The target is a BolA protein from Chytridiomycetes, and the sequence here may cover just one domain of it.

Target sequence: MPGPMYSRIEEKLRTALQPTTLEIVDDSAKHKGHAAMRGVTGGETHFRVTAVSPKFEGKPAVQRHKLVYEILDQELKNGLHALSITAKTPAEYQKLQGS

Starting binder, a nanobody (VHH): QVQLVESGGGLVQPGGSLRLSCAASGSISSVLRRGWYRQAPGKQRELVAHIDSSGKTDYADSVKGRFTISRDNAKNTVYLQMNSLKPEDTAVYYCNEMRMYFSADGSTMTIGPASWGQGTQVTVSS

Folding the sequences together gives this model.
């Protein structure tokens, strides 16, 4: 059941990375009710993302994750409290599926 | 486990100034950003200011030109200088910190969840 934050993340990542695989999981329900969530705006605060994109070719892992962080900078400032990012090239992703 | 301890809150007249401090435990090497949020009674917590690991700052529009975030990495401390205070600035002010971690094989980066202090009260009243 995608909400507004899920949709913004998906749109931004598809536009910027043109991924061959994009998986986005909203984990926010696992974290509701914690004291750390008191005063947090919005209901979508925790996401796990796997992005497979040729745009990551030639980039070390730190640079790939920095790119994703920069794409989502506004979301991270404005309600997205936790983000887990797995960023792979298509060749790397193919290796994981069958070496 | 990161501990964040705020100090420097209090009662001040409109137009006055306060300086908040947030002392943090733990290494600064994985810190992505630190910031200040505030929550007034009956309102949602809102961003006031961030400072990232490179020293880049960002502010809510309501505080631009009046508040300054800064840091002292040697003391592992972040500050909020609040000038020209207004009654609308009355709130509990919370320090927070976001860290970045990599999985053992480096393929996954995790940002957050944020660590929060217990808060310090700022009251602006004539």
């Amino acid at each position: 059941m995608p909400g507004p934050m899920y949709s913004r993340i998906e749109e931004k990542l598809r536009t910027a990375l043109q991924p061959t695989t994009l998986e986005i999981v909203d984990d926010s329900a696992k974290h509701k009710g914690h004291a750390a969530m008191r005063g947090v705006t919005g209901g979508e605060t925790h996401f796990r993302v796997t992005a497979v994109s040729p745009k990551f070719e030639g980039k070390p892992a730190v640079q790939r994750h920095k790119l994703v962080y920069e794409i989502l900078d506004q979301e991270l400032k404005n309600g997205l409290h936790a983000l887990s990012i797995t960023a792979k090239t298509p060749a790397e992703y193919q290796k994981l599926q069958g070496s | 486990q990161v501990q964040l301890v705020e100090s420097g809150g209090g009662l001040v007249q409109p137009g006055g100034s306060l300086r908040l401090s947030c002392a943090a435990s733990g290494s600064i090497s994985s810190v992505l950003r630190r910031g200040w949020y505030r929550q007034a009674p009956g309102k949602q917590r809102e961003l006031v200011a961030h400072i990232d690991s490179s020293g880049k700052t960002d502010y809510a529009d309501s505080v631009k030109g009046r508040f300054t975030i800064s840091r002292d990495n040697a003391k592992n401390t972040v500050y909020l200088q609040m000038n020209s205070l207004k009654p609308e600035d009355t709130a509990v002010y919370y320090c927070n910190e976001m860290r970045m971690y990599f999985s053992a094989d480096g393929s996954t980066m995790t940002i957050g969840p944020a660590s929060w202090g217990q808060g310090t009260q700022v009251t602006v009243s004539s």

The site combines a helical face running from A61 to K77, a loop containing L80 and H81, and a strand from A82 to K88. Numbering is sequential along each chain and follows no antibody scheme. All structures and outcomes here are computed from models of the complex, not measured.

At the start, the binder's CDR3 pairs with that strand through backbone hydrogen bonds, M109 to target I85 and I111 to target L83. On the helical face, binder L32 rests against target Y69, and binder D58 forms a salt bridge with target K77. Each candidate is built on the best design so far, called the template.

## Candidate 1: S107D

Applied to the starting template, S107D is predicted to be about neutral for binding. The CDR3 serine lies against target K88. Aspartate keeps that contact, adds a salt bridge to the lysine and pairs its backbone with target A87. The new contacts bring no clear benefit, perhaps because a surface salt bridge competes with water. The template stays.

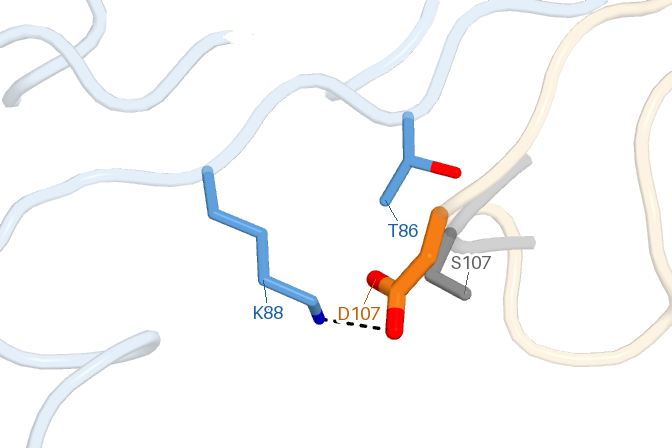
S107D near target T86 and K88, with the old side chain gray, the new one orange and target residues blue. In every panel, a dashed line is a polar contact in that particular model; only those that persist from model to model count as bonds in the text.

## Candidate 2: M98K and F102Y

In the M98K and F102Y variant, the predicted hold on the target is far stronger. Both positions are in CDR3. Methionine only grazes target H81, whereas lysine hydrogen-bonds to the backbone of L80 and H81, a natural role for its amino group. Tyrosine covers target V62 and H65 as phenylalanine does.

Elsewhere, binder R33 trades the target's L76 backbone for a salt bridge with D73, and binder M109 shifts its packing from I85 to Y69. The lysine offers a plausible explanation, but neither substitution is isolated. Both enter the template.

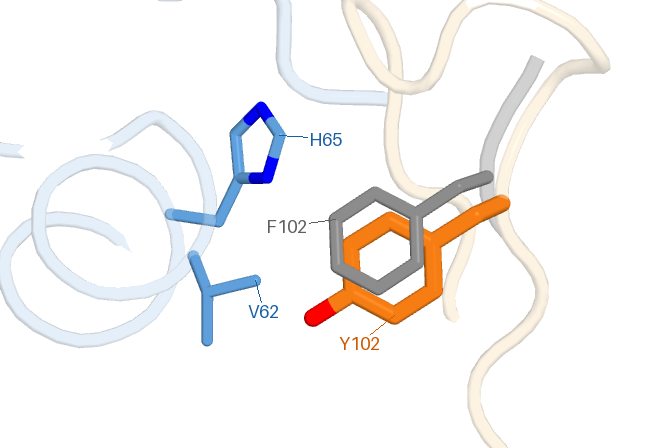
F102Y beside target V62 and H65.

## Candidate 3: K98M and M109V

The modeled complex suggests that K98M with M109V loosens binding relative to the template. Methionine cannot make lysine's hydrogen bonds and merely brushes the target loop. The shorter valine keeps its backbone pairing and its contact with target H65, but packs against I85 in place of Y69. Binder T110 also loses its hydrogen bond to target S84. Either substitution could be responsible, and neither is kept.

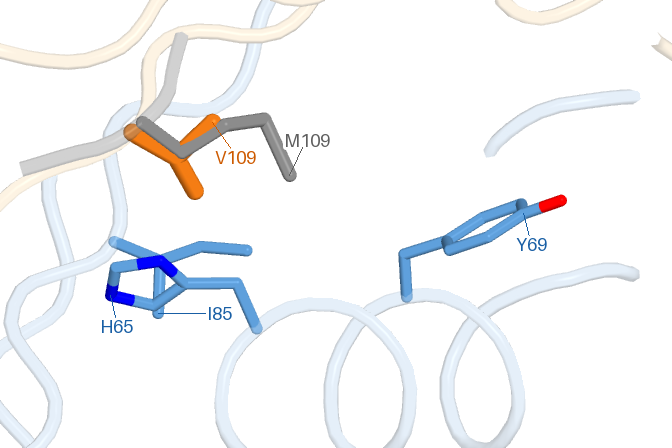
M109V among target H65, Y69 and I85.

## Candidate 4: H50F and G112Y

With H50F and G112Y, the nanobody is predicted to bind far more loosely. In the template, H50 of CDR2 leans on target K77, and G112 of CDR3 skims H81 and A82. The variant cannot be placed reliably, so its contacts are unknown. A tyrosine may simply not fit where glycine passes the target. Both are dropped.

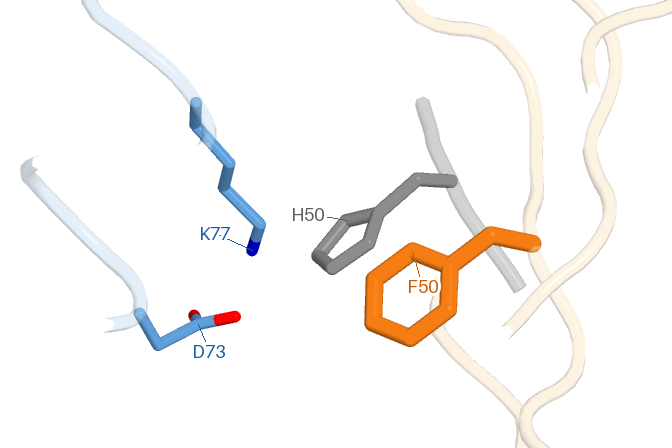
H50F near target D73 and K77.

## Candidate 5: L32Y and I111G

Applied to the template, L32Y and I111G strongly disfavor predicted binding. L32 in CDR1 and I111 in CDR3 both contact target Y69, and I111 also meets L76 while pairing with L83. No dependable binding mode emerges for the variant. Glycine would remove the nonpolar packing and make the paired strand floppier, though the tyrosine may also contribute. The template stays.

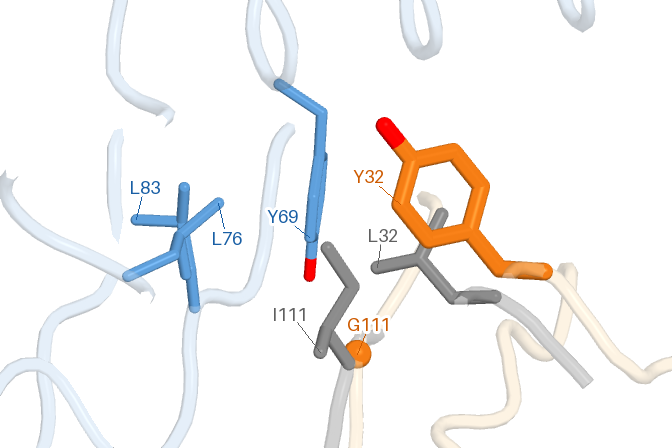
I111G and L32Y with target Y69, L76 and L83.

## Candidate 6: L32F and S54D

In the L32F and S54D variant, the modeled hold is stronger. Phenylalanine takes over leucine's contact with target Y69, setting ring against ring. In CDR2, S54 has no stable partner, while aspartate forms a salt bridge with target K66. Either gain, or both, may outweigh the packing that CDR3 loses at target V62, L76 and A82. Both are carried forward.

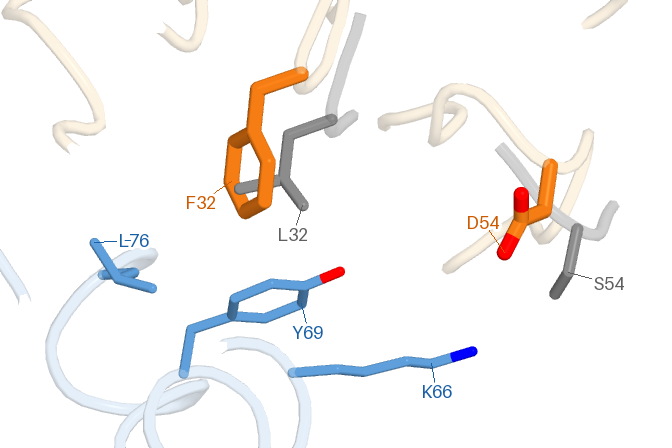
L32F and S54D with target K66, Y69 and L76.

## Candidate 7: D58Y and I111W

Modeling suggests that D58Y with I111W greatly loosens binding. D58 in CDR2 bridges to target K77, although it sits near the like-charged D73, and I111 lies against Y69. With no trustworthy structure for the variant, the reasons are inferred: tyrosine gives up the charge pair, and tryptophan may crowd the strand pairing. Neither is kept.

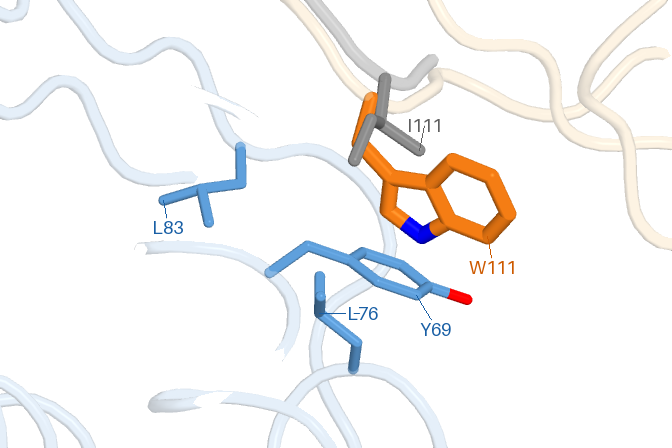
I111W near target Y69, L76 and L83.

## Candidate 8: R33K and G112Y

With R33K and G112Y, the binder is expected to hold the target much more loosely. The template's R33, in CDR1, pairs with target D73, while G112 lightly touches H81 and A82. The variant's placement is too uncertain to read contacts from. Lysine preserves the charge and G112Y also features in candidate 4, so suspicion falls on the tyrosine, without proof. The template is unchanged.

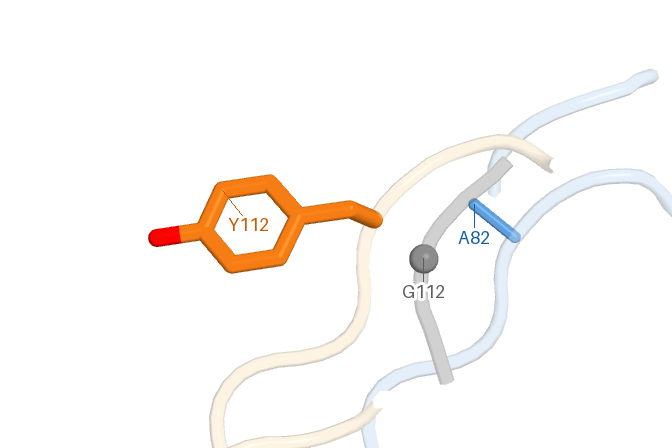
G112Y beside target A82, with the variant laid onto the earlier design's pose.

## Candidate 9: T108R and M109W

On this template, T108R and M109W heavily disfavor binding in the model. Arginine keeps threonine's hydrogen bond from CDR3 to target T86 and adds one to S84. Tryptophan retains the backbone pairing and H65 contact, but exchanges target Y69 for V68 and I85. Meanwhile, the backbone of binder S107 loses its hydrogen bond to H65, hinting that the large ring disturbs the local fit. Both are discarded.

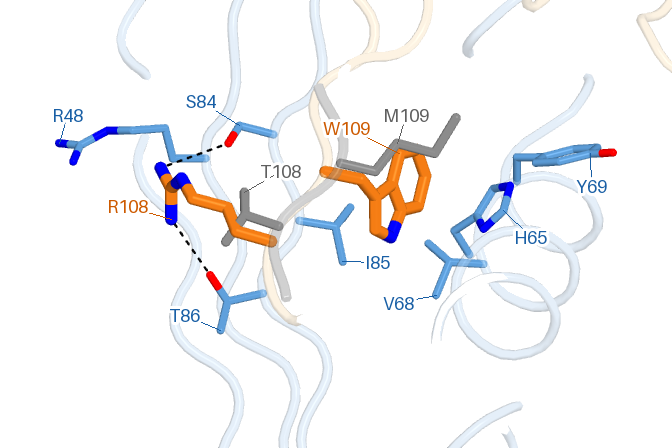
M109W and T108R with target residues including H65, V68, Y69, S84, I85 and T86.

## Candidate 10: T110S and I111M

In the T110S and I111M variant, the computed hold is far weaker. In the template's CDR3, T110 both touches and hydrogen-bonds to target S84, and I111 engages Y69 and L83. The variant yields no reliable complex. These substitutions look mild, but each removes a beta-branched side chain, the kind that favors an extended strand, which may undermine the pairing. Neither is retained.

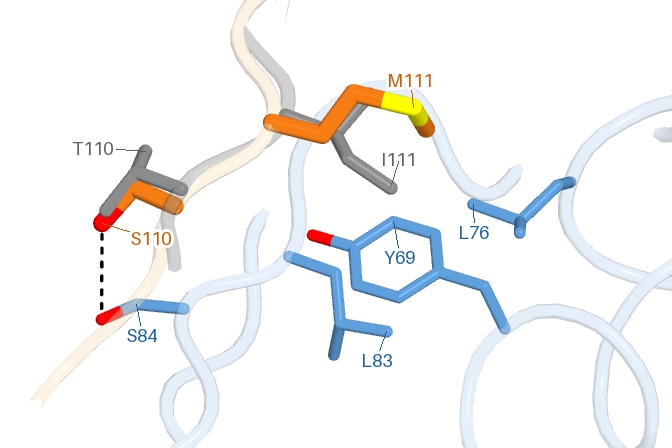
I111M and T110S with target Y69, L76, L83 and S84.

## Candidate 11: F32E and Y102K

The prediction for F32E with Y102K is much looser binding than the template's. The original rings rest on target Y69 and H65, respectively. Where their replacements sit is unresolved, but flexible, charged side chains are probably poor stand-ins for aromatic packing. The template keeps both rings.

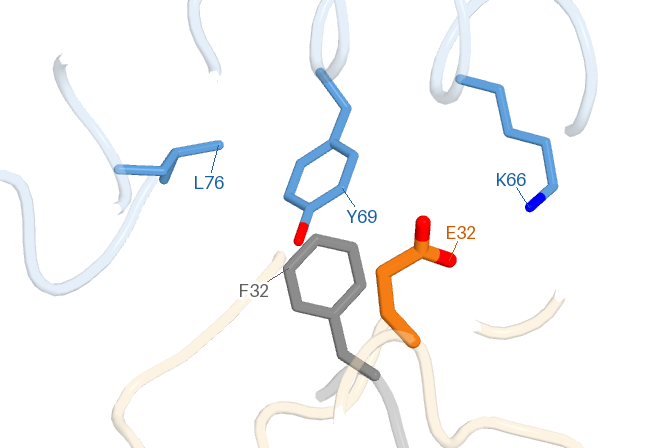
F32E near target K66, Y69 and L76.

## Candidate 12: R33G

With R33G alone, the nanobody is predicted to bind more tightly. The salt bridge to target D73 disappears, and glycine makes no lasting contact of its own. The gains come elsewhere: framework Y37 hydrogen-bonds to the backbone of target K77, binder D58 to target Q74, and M100 in CDR3 settles against target Y69.

Removing the long arginine plausibly lets the surrounding surface seat better. A residue can therefore make an attractive contact and still cost the design overall. R33G joins the template.

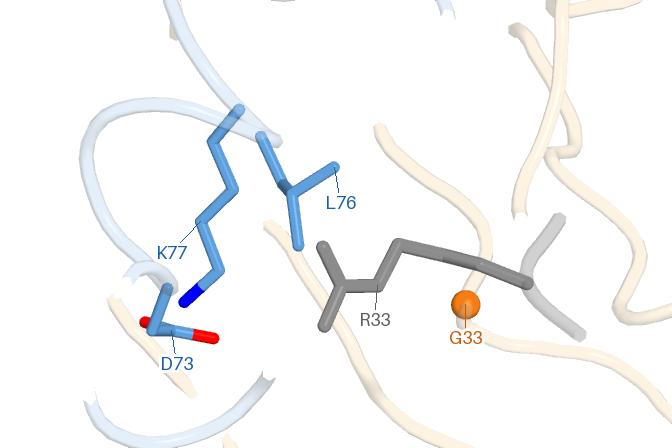
R33G near target D73, L76 and K77.

## Candidate 13: M109F and P113S

Applied to the new template, M109F and P113S are computed to disfavor binding sharply. Phenylalanine keeps methionine's contacts with target H65, Y69 and I85. Further along CDR3, serine replaces proline's glancing contact at H81 and A82 with a hydrogen bond to target H46. However, the backbone of binder S107 again lets go of H65. Ring bulk or the loss of proline's rigidity could explain the drop, and both substitutions are left behind.

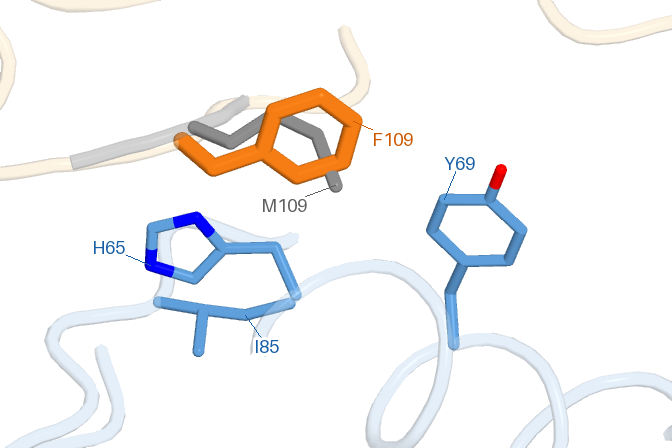
M109F among target H65, Y69 and I85.

## Candidate 14: S107D and M109L

In the S107D and M109L variant, the predicted hold is stronger. Aspartate preserves the backbone hydrogen bond to target H65 and adds a salt bridge with K88. Leucine, like methionine, sits against H65 and Y69 and pairs with I85, while binder T110 loses its packing against target S84.

S107D is about neutral in candidate 1, which might point to the less flexible leucine. The background has changed since then, though, so the credit cannot be divided. Both enter the template.

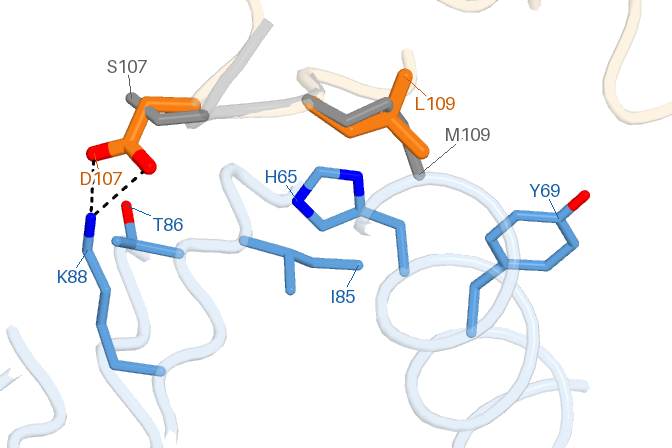
M109L and S107D with target H65, Y69, I85, T86 and K88.

## Candidate 15: H50Y and K98S

The modeled complex suggests that H50Y with K98S loosens binding. Tyrosine lies against target K77 just as histidine does. K98 by now hydrogen-bonds to the backbone of target L76, L80 and H81, whereas serine finds no steady partner, presumably for lack of reach. Binder M100 also leaves target Y69, although Y102 regains V62. Losing the lysine is the likelier cause, and the template stays.

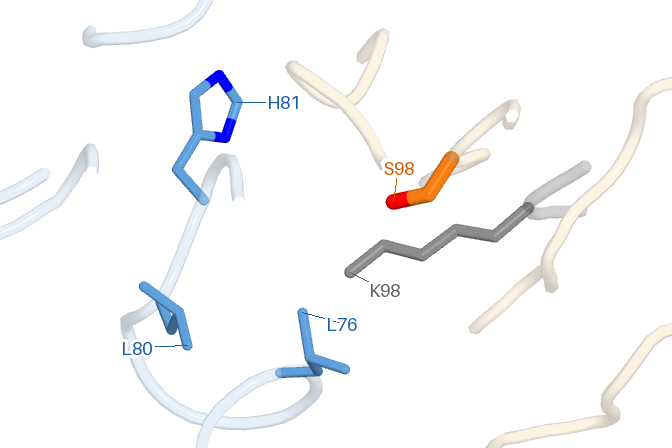
K98S near target L76, L80 and H81.

## Candidate 16: F32D and L109F

With F32D and L109F, the binder is predicted to attach far more loosely. F32 spans target Y69 and L76, while aspartate touches and hydrogen-bonds to Y69 but gives up L76. Phenylalanine at 109 moves its packing from Y69 to I85. The hydrogen bonds from binder D107 to H65 and from binder D58 to Q74 vanish, and new packing by binder T108 and W116 apparently cannot compensate. Neither substitution is kept.

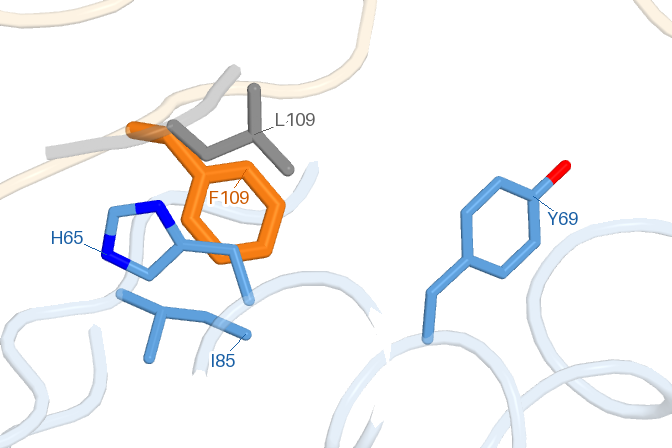
L109F with target H65, Y69 and I85.

## Candidate 17: D58T and L109F

Applied to the template, D58T and L109F strongly disfavor modeled binding. Threonine reduces the salt bridge with target K77 to a hydrogen bond and loses Q74, though it removes the like charge near D73. Phenylalanine keeps leucine's partners, yet the backbone of binder D107 once more loses H65. Both substitutions may contribute, and both are dropped.

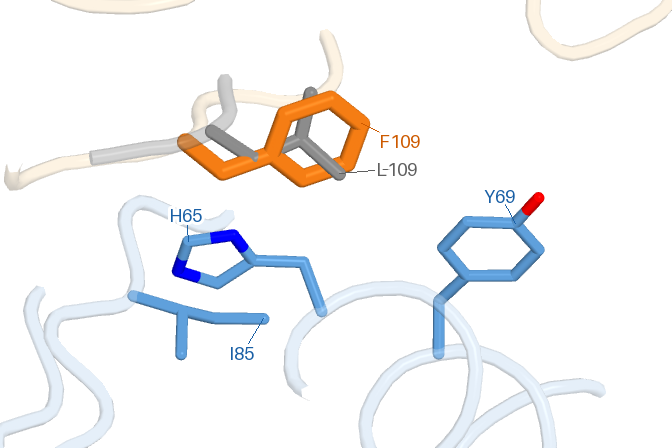
L109F beside target H65, Y69 and I85.

## Candidate 18: D107Y and T108A

In the D107Y and T108A variant, the expected hold is weaker. Tyrosine keeps the backbone bond to target H65, but only lies against K88 where aspartate forms a salt bridge. Alanine lacks the hydroxyl that bonds to target T86 and makes just faint contact. The loss of these polar interactions probably explains the result, and the template stays.

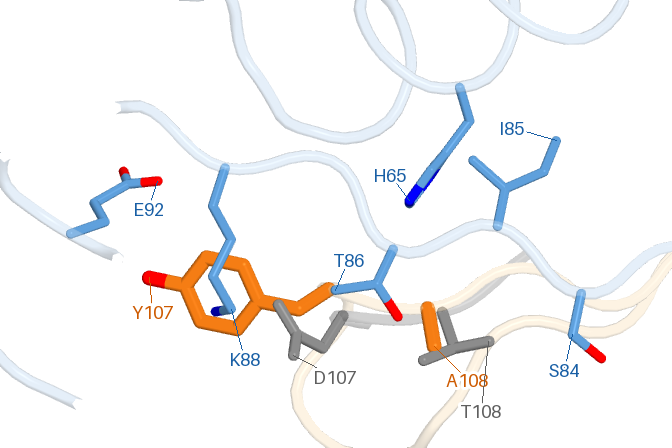
D107Y and T108A with target residues including H65, T86 and K88.

## The final design and what the target favors

The best design overall is candidate 14, which carries L32F, R33G, S54D, M98K, F102Y, S107D and M109L. Its predicted binding is far better than that of the starting nanobody, and its interface is modeled with confidence.

Final sequence: QVQLVESGGGLVQPGGSLRLSCAASGSISSVFGRGWYRQAPGKQRELVAHIDSDGKTDYADSVKGRFTISRDNAKNTVYLQMNSLKPEDTAVYYCNEKRMYYSADGDTLTIGPASWGQGTQVTVSS

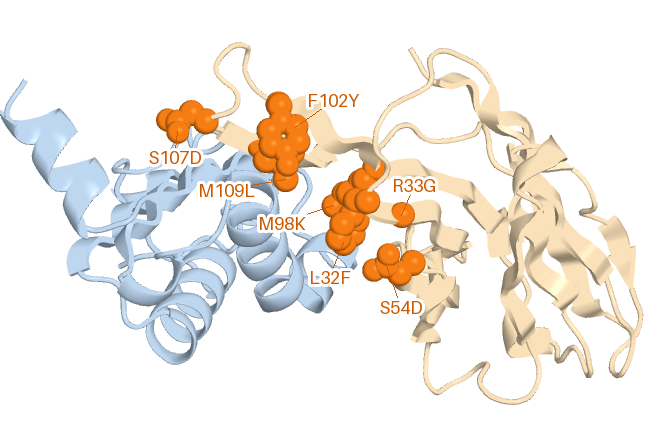
The whole final complex, with the target pale blue, the binder pale orange and side chains that differ from the start as orange spheres.

The predictions favor a CDR3 that pairs its backbone with target L83 and I85. Along that stretch, the binder does best with aspartate at 107 facing K88, threonines at 108 and 110 bonding to T86 and S84, and aliphatic L109 and I111 against the helical face. Lysine at 98 supplies a long hydrogen-bond donor for the target's backbone around L80 and H81.

On the helical face, the models favor aromatic binder residues at 32 and 102, against target Y69 and H65, and aspartates at 54 and 58, opposite K66 and K77. Glycine is preferred to arginine at 33, the only improvement traced to a single substitution.

The cautions come from paired substitutions and are less certain. The most consistent is to avoid an aromatic residue at binder position 109: every such variant fares far worse in the predictions and loses the bond between the 107 backbone and target H65. The models also argue against bulk at 112, replacing I111, an acid at 32, and giving up the charge at 58 or 98.